Q: How can a small binder grip a surface that mixes an exposed strand edge, hydrophobic side chains and charges of both signs? The target is a host attachment protein from a Gammaproteobacteria bacterium.

Target sequence: MSGYTIFVADTRHATVFELTQPGAPPRALETLENPFTARHDRDLGADAPGSVVMRTGRDGGGAGSRRTSFQARRSHKQHAVEQFARQLAERITLAARDNHGKGLVLVAAPRFLAEVRSHLPKSAQQHIVREVPRDLAGLPAAALQHRLAEALQPMND

Starting 65-residue minibinder: EIRIRRISEDEYLVSVRREGEREPVIYRFRAYRMRQGVLISHLVDERNREPPEDVRREVRRRILQ

This is the structural model for those sequences.
């Protein structure tokens, strides 16, 4: 393996690292920011009713006749997370095209990792040599170096 | 004061001068124009300087304007 391009992400940020080999210090190259979470955390759902009054006989008394502001706020946050995952997947796809013999590594908490993976084309997925289902975003450089060394240990004896 | 210069299709030089500083600090940003909207990133320089949040917010505002 001639090196790694590593995406370490959470729902708010992703940092792209270059790593020459397991155990070496990773070098940060670029930080991507989710624009949707910073603006909407306070005001989601308060002013945006998403339903119309339904006069059908089927659901007139159902619990779903009107969304609460809490549910609307979670819906907008989930949308912001999904949009960032799509953007990140597109950025990863670009990196896969310029792979140059490097392995791609995705590092994120399990739910977000699954969301990002769901938006990757199969051609990009073929370049992913390891997925690390852990939230390592925000770790100091030394701690990240240690965790990546562990995660990238060869599986073969 | 923040000055933004577009230097290529997707790259920007951002010059930030704070009160009392003799030299501005230069940051580099990229804007990826995608199906899913515009993804804005900042490049990490050799000194590992990260642009402050106020700078990042203002750059985004001007690029998306």
């Amino acid at each position: 393996m001639s090196g790694y391009t590593i995406f370490v992400a959470d729902t708010r940020h992703a940092t792209v690292f270059e790593l020459t080999q397991p155990g070496a210090p990773p070098r940060a190259l670029e930080t991507l920011e989710n624009p949707f979470t910073a603006r909407h955390d306070r005001d989601l759902g308060a002013d945006a009713p998403g339903s119309v009054v339904m006069r059908t006989g089927r659901d007139g008394g159902g619990a779903g006749s009107r969304r609460t502001s809490f549910q609307a706020r979670r819906s907008h946050k989930q949308h912001a997370v999904e949009q960032f995952a799509r953007q990140l997947a597109e950025r990863i796809t670009l990196a896969a095209r310029d792979n140059h013999g490097k392995g791609l590594v995705l590092v994120a908490a399990p739910r977000f990792l699954a969301e990002v993976r769901s938006h990757l084309p199969k051609s990009a997925q073929q370049h992913i040599v390891r997925e690390v289902p852990r939230d390592l975003a925000g770790l100091p450089a030394a701690a990240l170096q240690h965790r990546l060394a562990e995660a990238l240990q060869p599986m073969n004896d | 004061e923040i000055r933004i210069r577009r230097i290529s299709e997707d790259e920007y030089l951002v010059s930030v001068r704070r009160e009392g500083e003799r030299e501005p600090v230069i940051y580099r940003f990229r804007a990826y124009r995608m199906r899913q909207g515009v993804l804005i990133s900042h490049l990490v320089d050799e000194r590992n300087r990260e642009p402050p949040e106020d700078v990042r917010r203002e750059v985004r505002r001007r690029i998306l304007q």

A: It has to replace the water around polar groups with suitable partners while covering the nonpolar ones. At the start, the binder's fourth strand pairs with the target strand around L29 and T31, its third strand and adjoining loop meet the target helix carrying Q87, E90 and R91, and its helix reaches target E33. All structures and outcomes here are predictions, not measurements.

Q: The first variant of the binder is I40V+V44Y. I40 grazes target T31, L32 and E33, while loop residue V44 rests on target A28 and L29, with a backbone hydrogen bond to L29. What happens?

A: It outperforms the start in silico and becomes the running best. Y44 keeps those contacts, extends over target E30 and T31, and hydrogen-bonds to T31; V40 remains marginal. Wider coverage of the strand probably helps, though neither change is isolated.

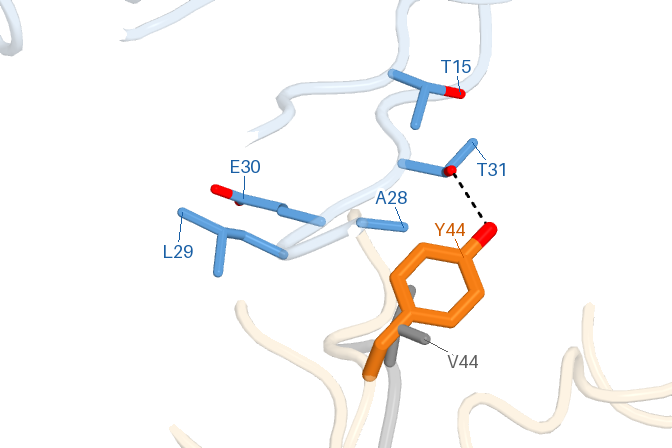
V44Y beside target T15 and A28 through T31, with the old side chain gray, the new one orange and target residues blue. Each close-up shows one of several predicted models, with close polar atoms joined by dashes; some don't hold up in repeat predictions, and the text doesn't count them.

Q: Binder R35, in a loop, forms a salt bridge with target E90. What does R35Q do?

A: It ties with the running best in silico and is not kept. Q35 hardly reaches E90, so the bridge seems dispensable, perhaps because water competes well for these charges.

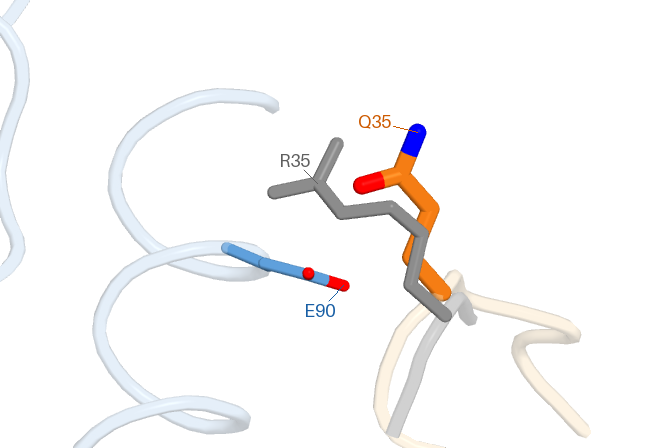
R35Q with target E90.

Q: And R35Y+Y44A, replacing both that bridging arginine and the tyrosine lying along the target strand?

A: This pair underperforms in silico. Y35 only brushes target E90. A44 retains target A28 and L29 but gives up E30 and T31. Since the bridge looks dispensable, the smaller side chain at 44 is the likelier cause.

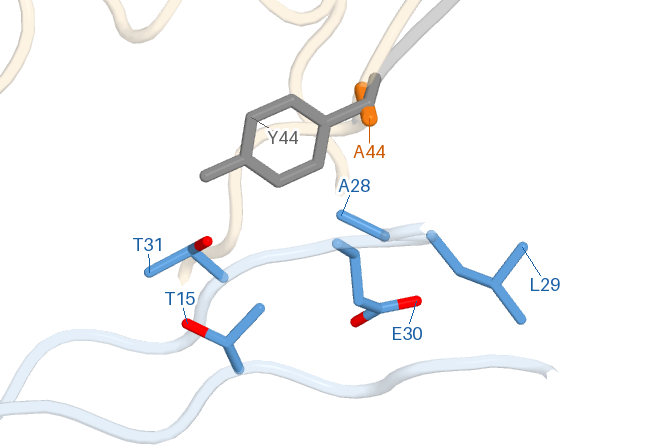
Y44A with target T15 and A28 through T31.

Q: H42, on the binder's fourth strand, lies against target T31 and pairs with its backbone. Y44 also hydrogen-bonds to T31. How does H42K+Y44I fare?

A: In silico it underperforms by a wide margin. K42 preserves the backbone pairing but loses the packing, and I44 covers the strand without the hydrogen bond to T31. A flexible lysine may fit less snugly than a flat ring, although either change could contribute.

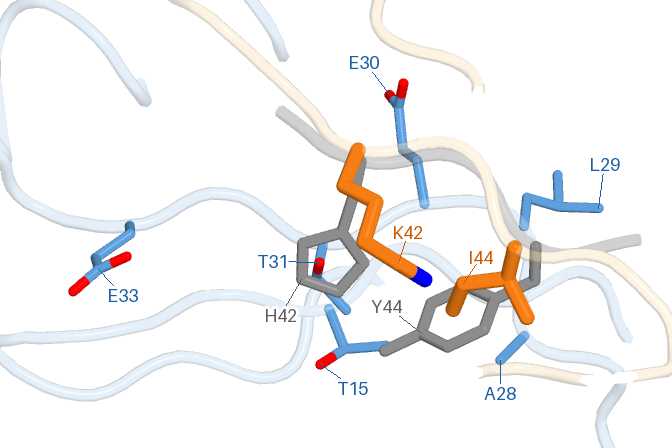
Y44I and H42K with target T15, A28 through T31, and E33.

Q: In the binder's helix, R56 makes a salt bridge with target E33, and R57 sits near the similarly charged target R39. What about R56E+R57F?

A: The variant heavily underperforms the running best in silico. E56 puts a negative charge beside E33, F57 scarcely meets target R39, and binder H42 loses its packing on target T31. Turning attraction into repulsion plausibly outweighs any relief at 57.

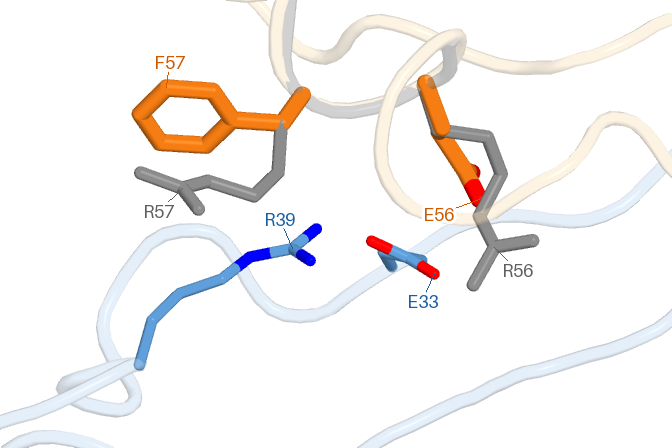
R56E and R57F with target E33 and R39.

Q: G37 begins the binder's fourth strand and has little contact with target Q87. What comes of G37T?

A: It underperforms in silico. T37 packs against Q87 and hydrogen-bonds to it, while binder Q36 leaves target R86. The contacts do not readily explain the result; glycine may allow a backbone shape that a branched threonine strains.

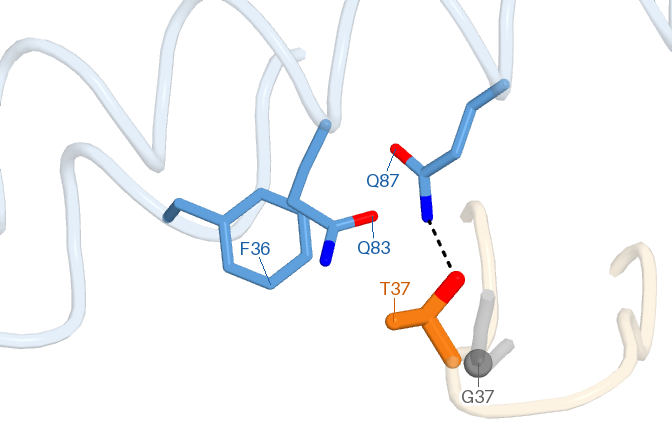
G37T with target F36, Q83 and Q87.

Q: R35P+Y44I again replaces the arginine paired with target E90 and the tyrosine spanning target A28 to T31. Where does it land?

A: Level with the running best in silico, which stays in place. P35 has little contact with E90, and I44 covers A28 through E30. A bulky hydrophobic residue apparently can serve at 44, which points toward H42K as the main problem in the earlier pair.

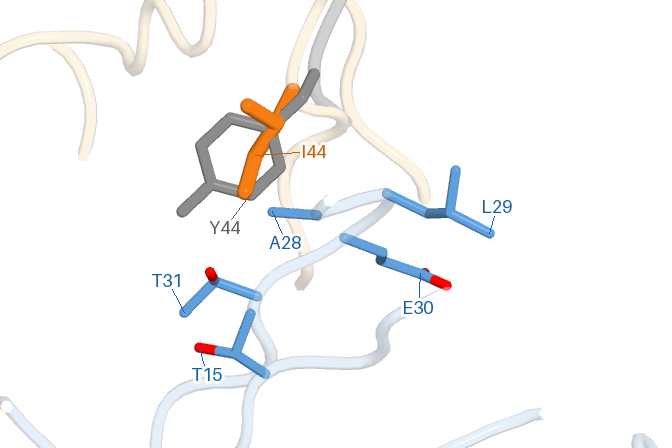
Y44I with target T15 and A28 through T31.

Q: In the running best, helix residues R56 and R60 both form salt bridges with target E33, and R60 also leans on target P35. What follows from R56Y+R60E?

A: It underperforms severely in silico, and no reliable bound arrangement emerges. New contacts therefore cannot be read, but replacing the positive charges near E33 and adding a negative one is a plausible cause.

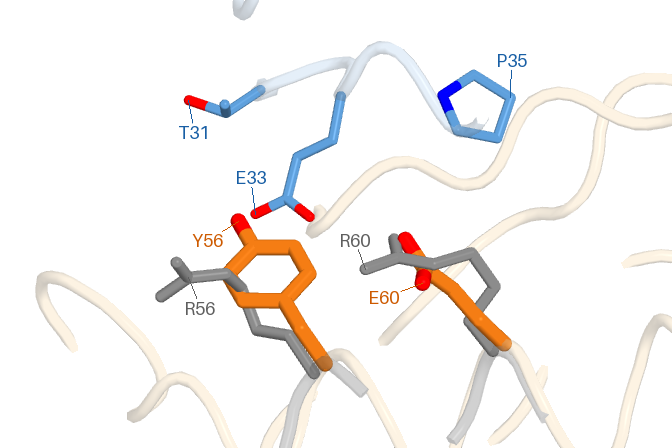
R56Y and R60E laid onto the earlier design's pose, with target T31, E33 and P35.

Q: Binder L39, on the fourth strand, nestles against target L32 and Q87. Binder R57 is near the target's R39. How about L39R+R57K?

A: The pair underperforms badly in silico, leaving the binder's placement uncertain. Lysine conserves the charge at 57, so suspicion falls on position 39, where arginine would bring a charge against a hydrophobic leucine.

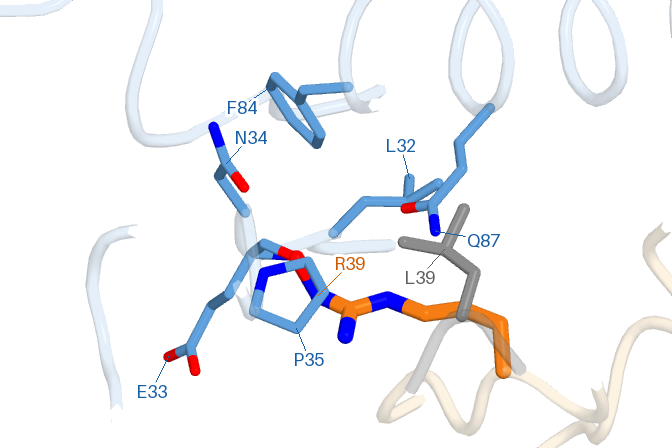
L39R with target L32, E33, N34, P35, F84 and Q87.

Q: Q36, in the binder's loop, rests against target R86. What does shortening it with Q36N do?

A: This change outperforms the running best in silico and is carried forward. N36 packs against and hydrogen-bonds to target Q83 and Q87, also bonding to the Q83 backbone. Backbone hydrogen bonds appear from binder R35 to target E90 and from binder V40 to target E33. The shorter amide seems to fit the helix's glutamines and settle the neighboring chain.

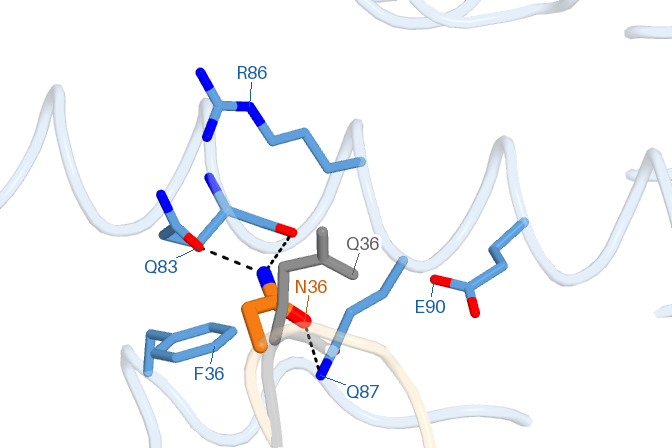
Q36N with target F36, Q83, R86, Q87 and E90.

Q: What about H42R alone, where histidine both packs and pairs with target T31?

A: Arginine underperforms sharply in silico. The backbone pairing survives, but the packing goes. Binder R60 gains contact with target P35, while binder Y32, R35 and N36 lose contacts with target L32, E90 and the Q83 backbone, respectively. Losing the compact ring may shift the wider interface.

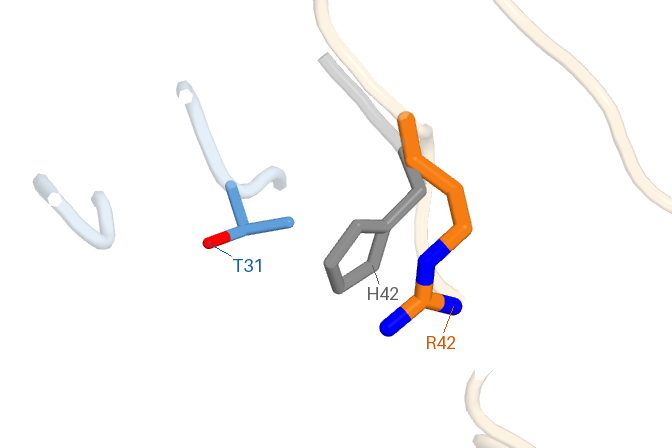
H42R with target T31.

Q: H42Q+L43Y changes that histidine on target T31 along with its strand neighbor, which lies on target E30. What is the result?

A: In silico, this variant greatly underperforms. Q42 keeps the T31 contacts and hydrogen-bonds to target E33, Y43 still meets E30, and binder R35 regains its salt bridge. However, binder Y32 and S41 stop packing on E30, and Y32 leaves target L32. The larger Y43 may crowd them, though Q42 could share the blame.

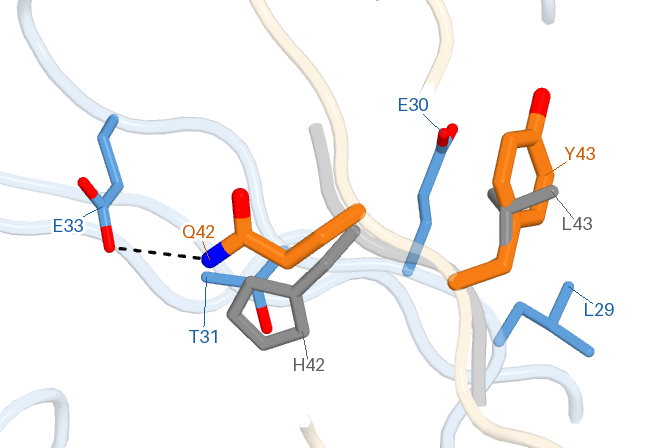
H42Q and L43Y with target L29, E30, T31 and E33.

Q: V38, on the binder's fourth strand, just skims target P35 and Q87. Does V38P matter?

A: The in silico result is essentially unchanged, so valine stays. P38 makes a backbone hydrogen bond to Q87, with no evident net benefit. This side chain seems peripheral.

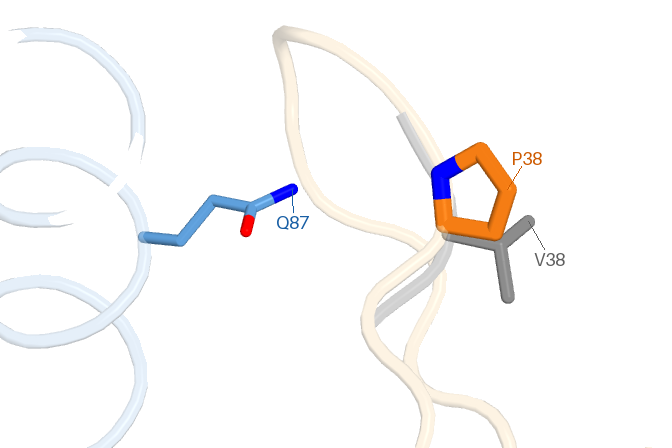
V38P with target Q87.

Q: Binder L43 lies on target E30, while E53 in the binder's helix has no lasting target contact. How does L43A+E53R compare?

A: It outperforms in silico and takes over as the running best. A43 only grazes target L29 and E30, and R53 finds no steady partner. Yet binder R35, H42 and Y44 gain packing on target E90, E33 and T15, respectively. Alanine may let the strand settle, or the added positive charge may suit this acidic patch; their effects cannot be separated.

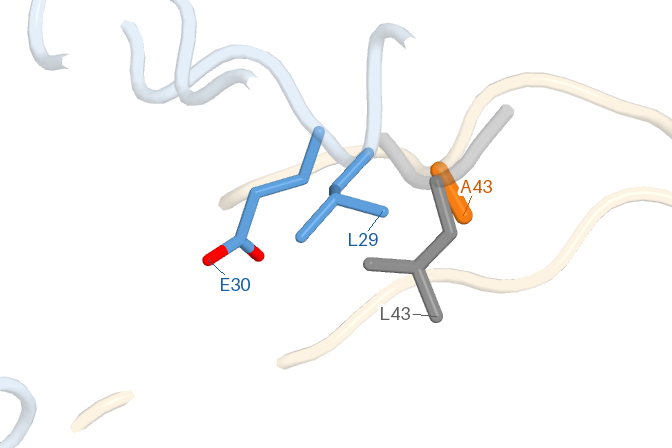
L43A with target L29 and E30.

Q: Y32, on the binder's third strand, hydrogen-bonds to target E30 and R91 and packs on them and on L32. N36 bonds to target Q83 and Q87. What about Y32F+N36M?

A: Together they underperform by a large margin in silico. F32 retains only packing on L32 and R91, and M36 turns to target R86. Binder M34 and G37 also lose contacts with Q87. Both changes remove hydrogen-bonding groups, which probably matters on this polar surface, though their shares are unknown.

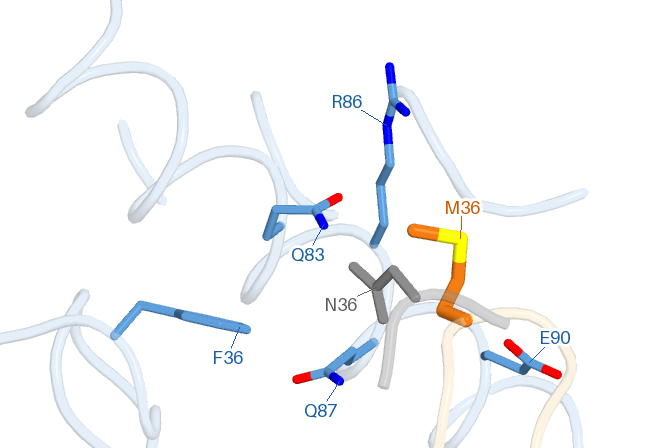
N36M with target F36, Q83, R86, Q87 and E90.

Q: Binder G37 and V40 now make backbone hydrogen bonds to target Q87 and E33, respectively. What happens with G37H+V40Q?

A: The variant strongly underperforms in silico, with no dependable docking position. As with threonine, a side chain at 37 may be hard to accommodate, but Q40 could also disturb the strand.

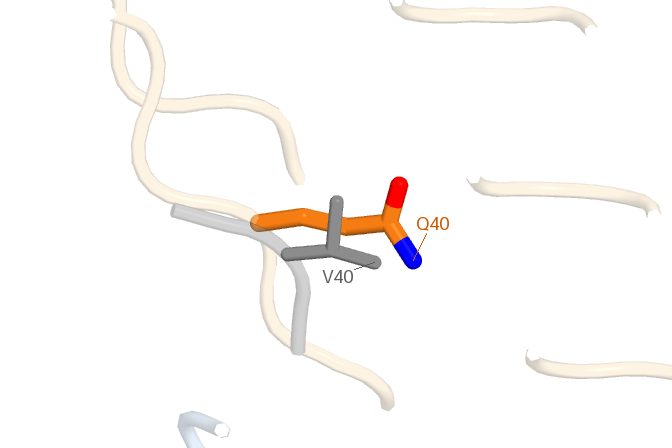
V40Q, with no target residue close enough to be drawn.

Q: In this running best, H42 packs on target E33 as well as T31. How does H42R fare here?

A: It again underperforms steeply in silico. R42 keeps only the backbone pairing. Binder R56 gains packing on E33, but binder Y32, L39 and V40 lose contacts with target L32, F84 and E33, respectively. The ring's fit seems to matter more than a positive charge at this position.

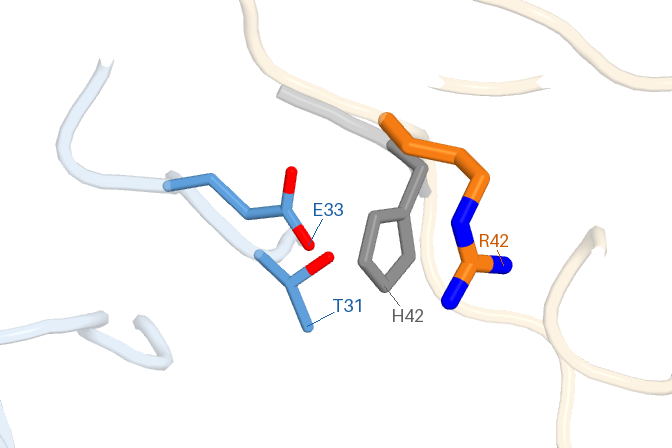
H42R with target T31 and E33.

Q: Which design is best overall?

A: The one carrying I40V+V44Y, Q36N and L43A+E53R. It far outperforms the start in silico, and its interface is predicted with confidence.

Final sequence: EIRIRRISEDEYLVSVRREGEREPVIYRFRAYRMRNGVLVSHAYDERNREPPRDVRREVRRRILQ

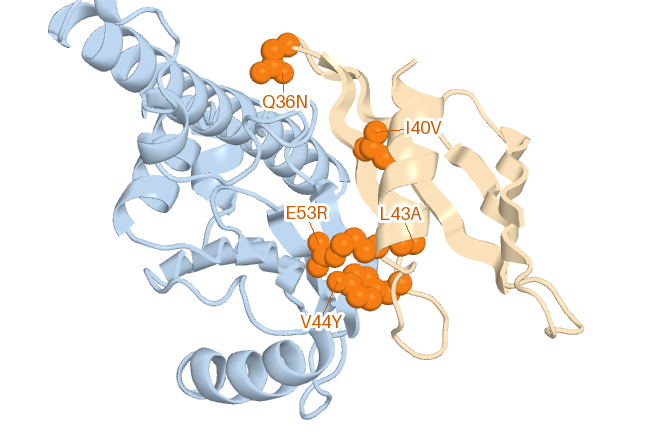
The final complex, with the target pale blue, the binder pale orange and side chains that differ from the start as orange spheres.

Q: What does this target want from a binder?

A: The predictions favor backbone pairing from binder positions 40, 42 and 44 to target E33, T31 and L29, supported by histidine at 42 and a bulky side chain such as tyrosine at 44. Against the target helix, they favor the short amide of N36 and glycine at 37. The favored design bridges strand and helix with hydrophobic L39 and with Y32, whose hydroxyl can bond to target E30 and R91. It also keeps R56 opposite target E33 and a small residue at 43, though the evidence for these four positions comes from paired changes.

Binder positions 35 and 38 look tolerant. The predictions argue against long basic side chains at 42 and added bulk at 37 and, less directly, against a charge at 39, acidic residues facing target E33, and removing the polar groups at 32 and 36.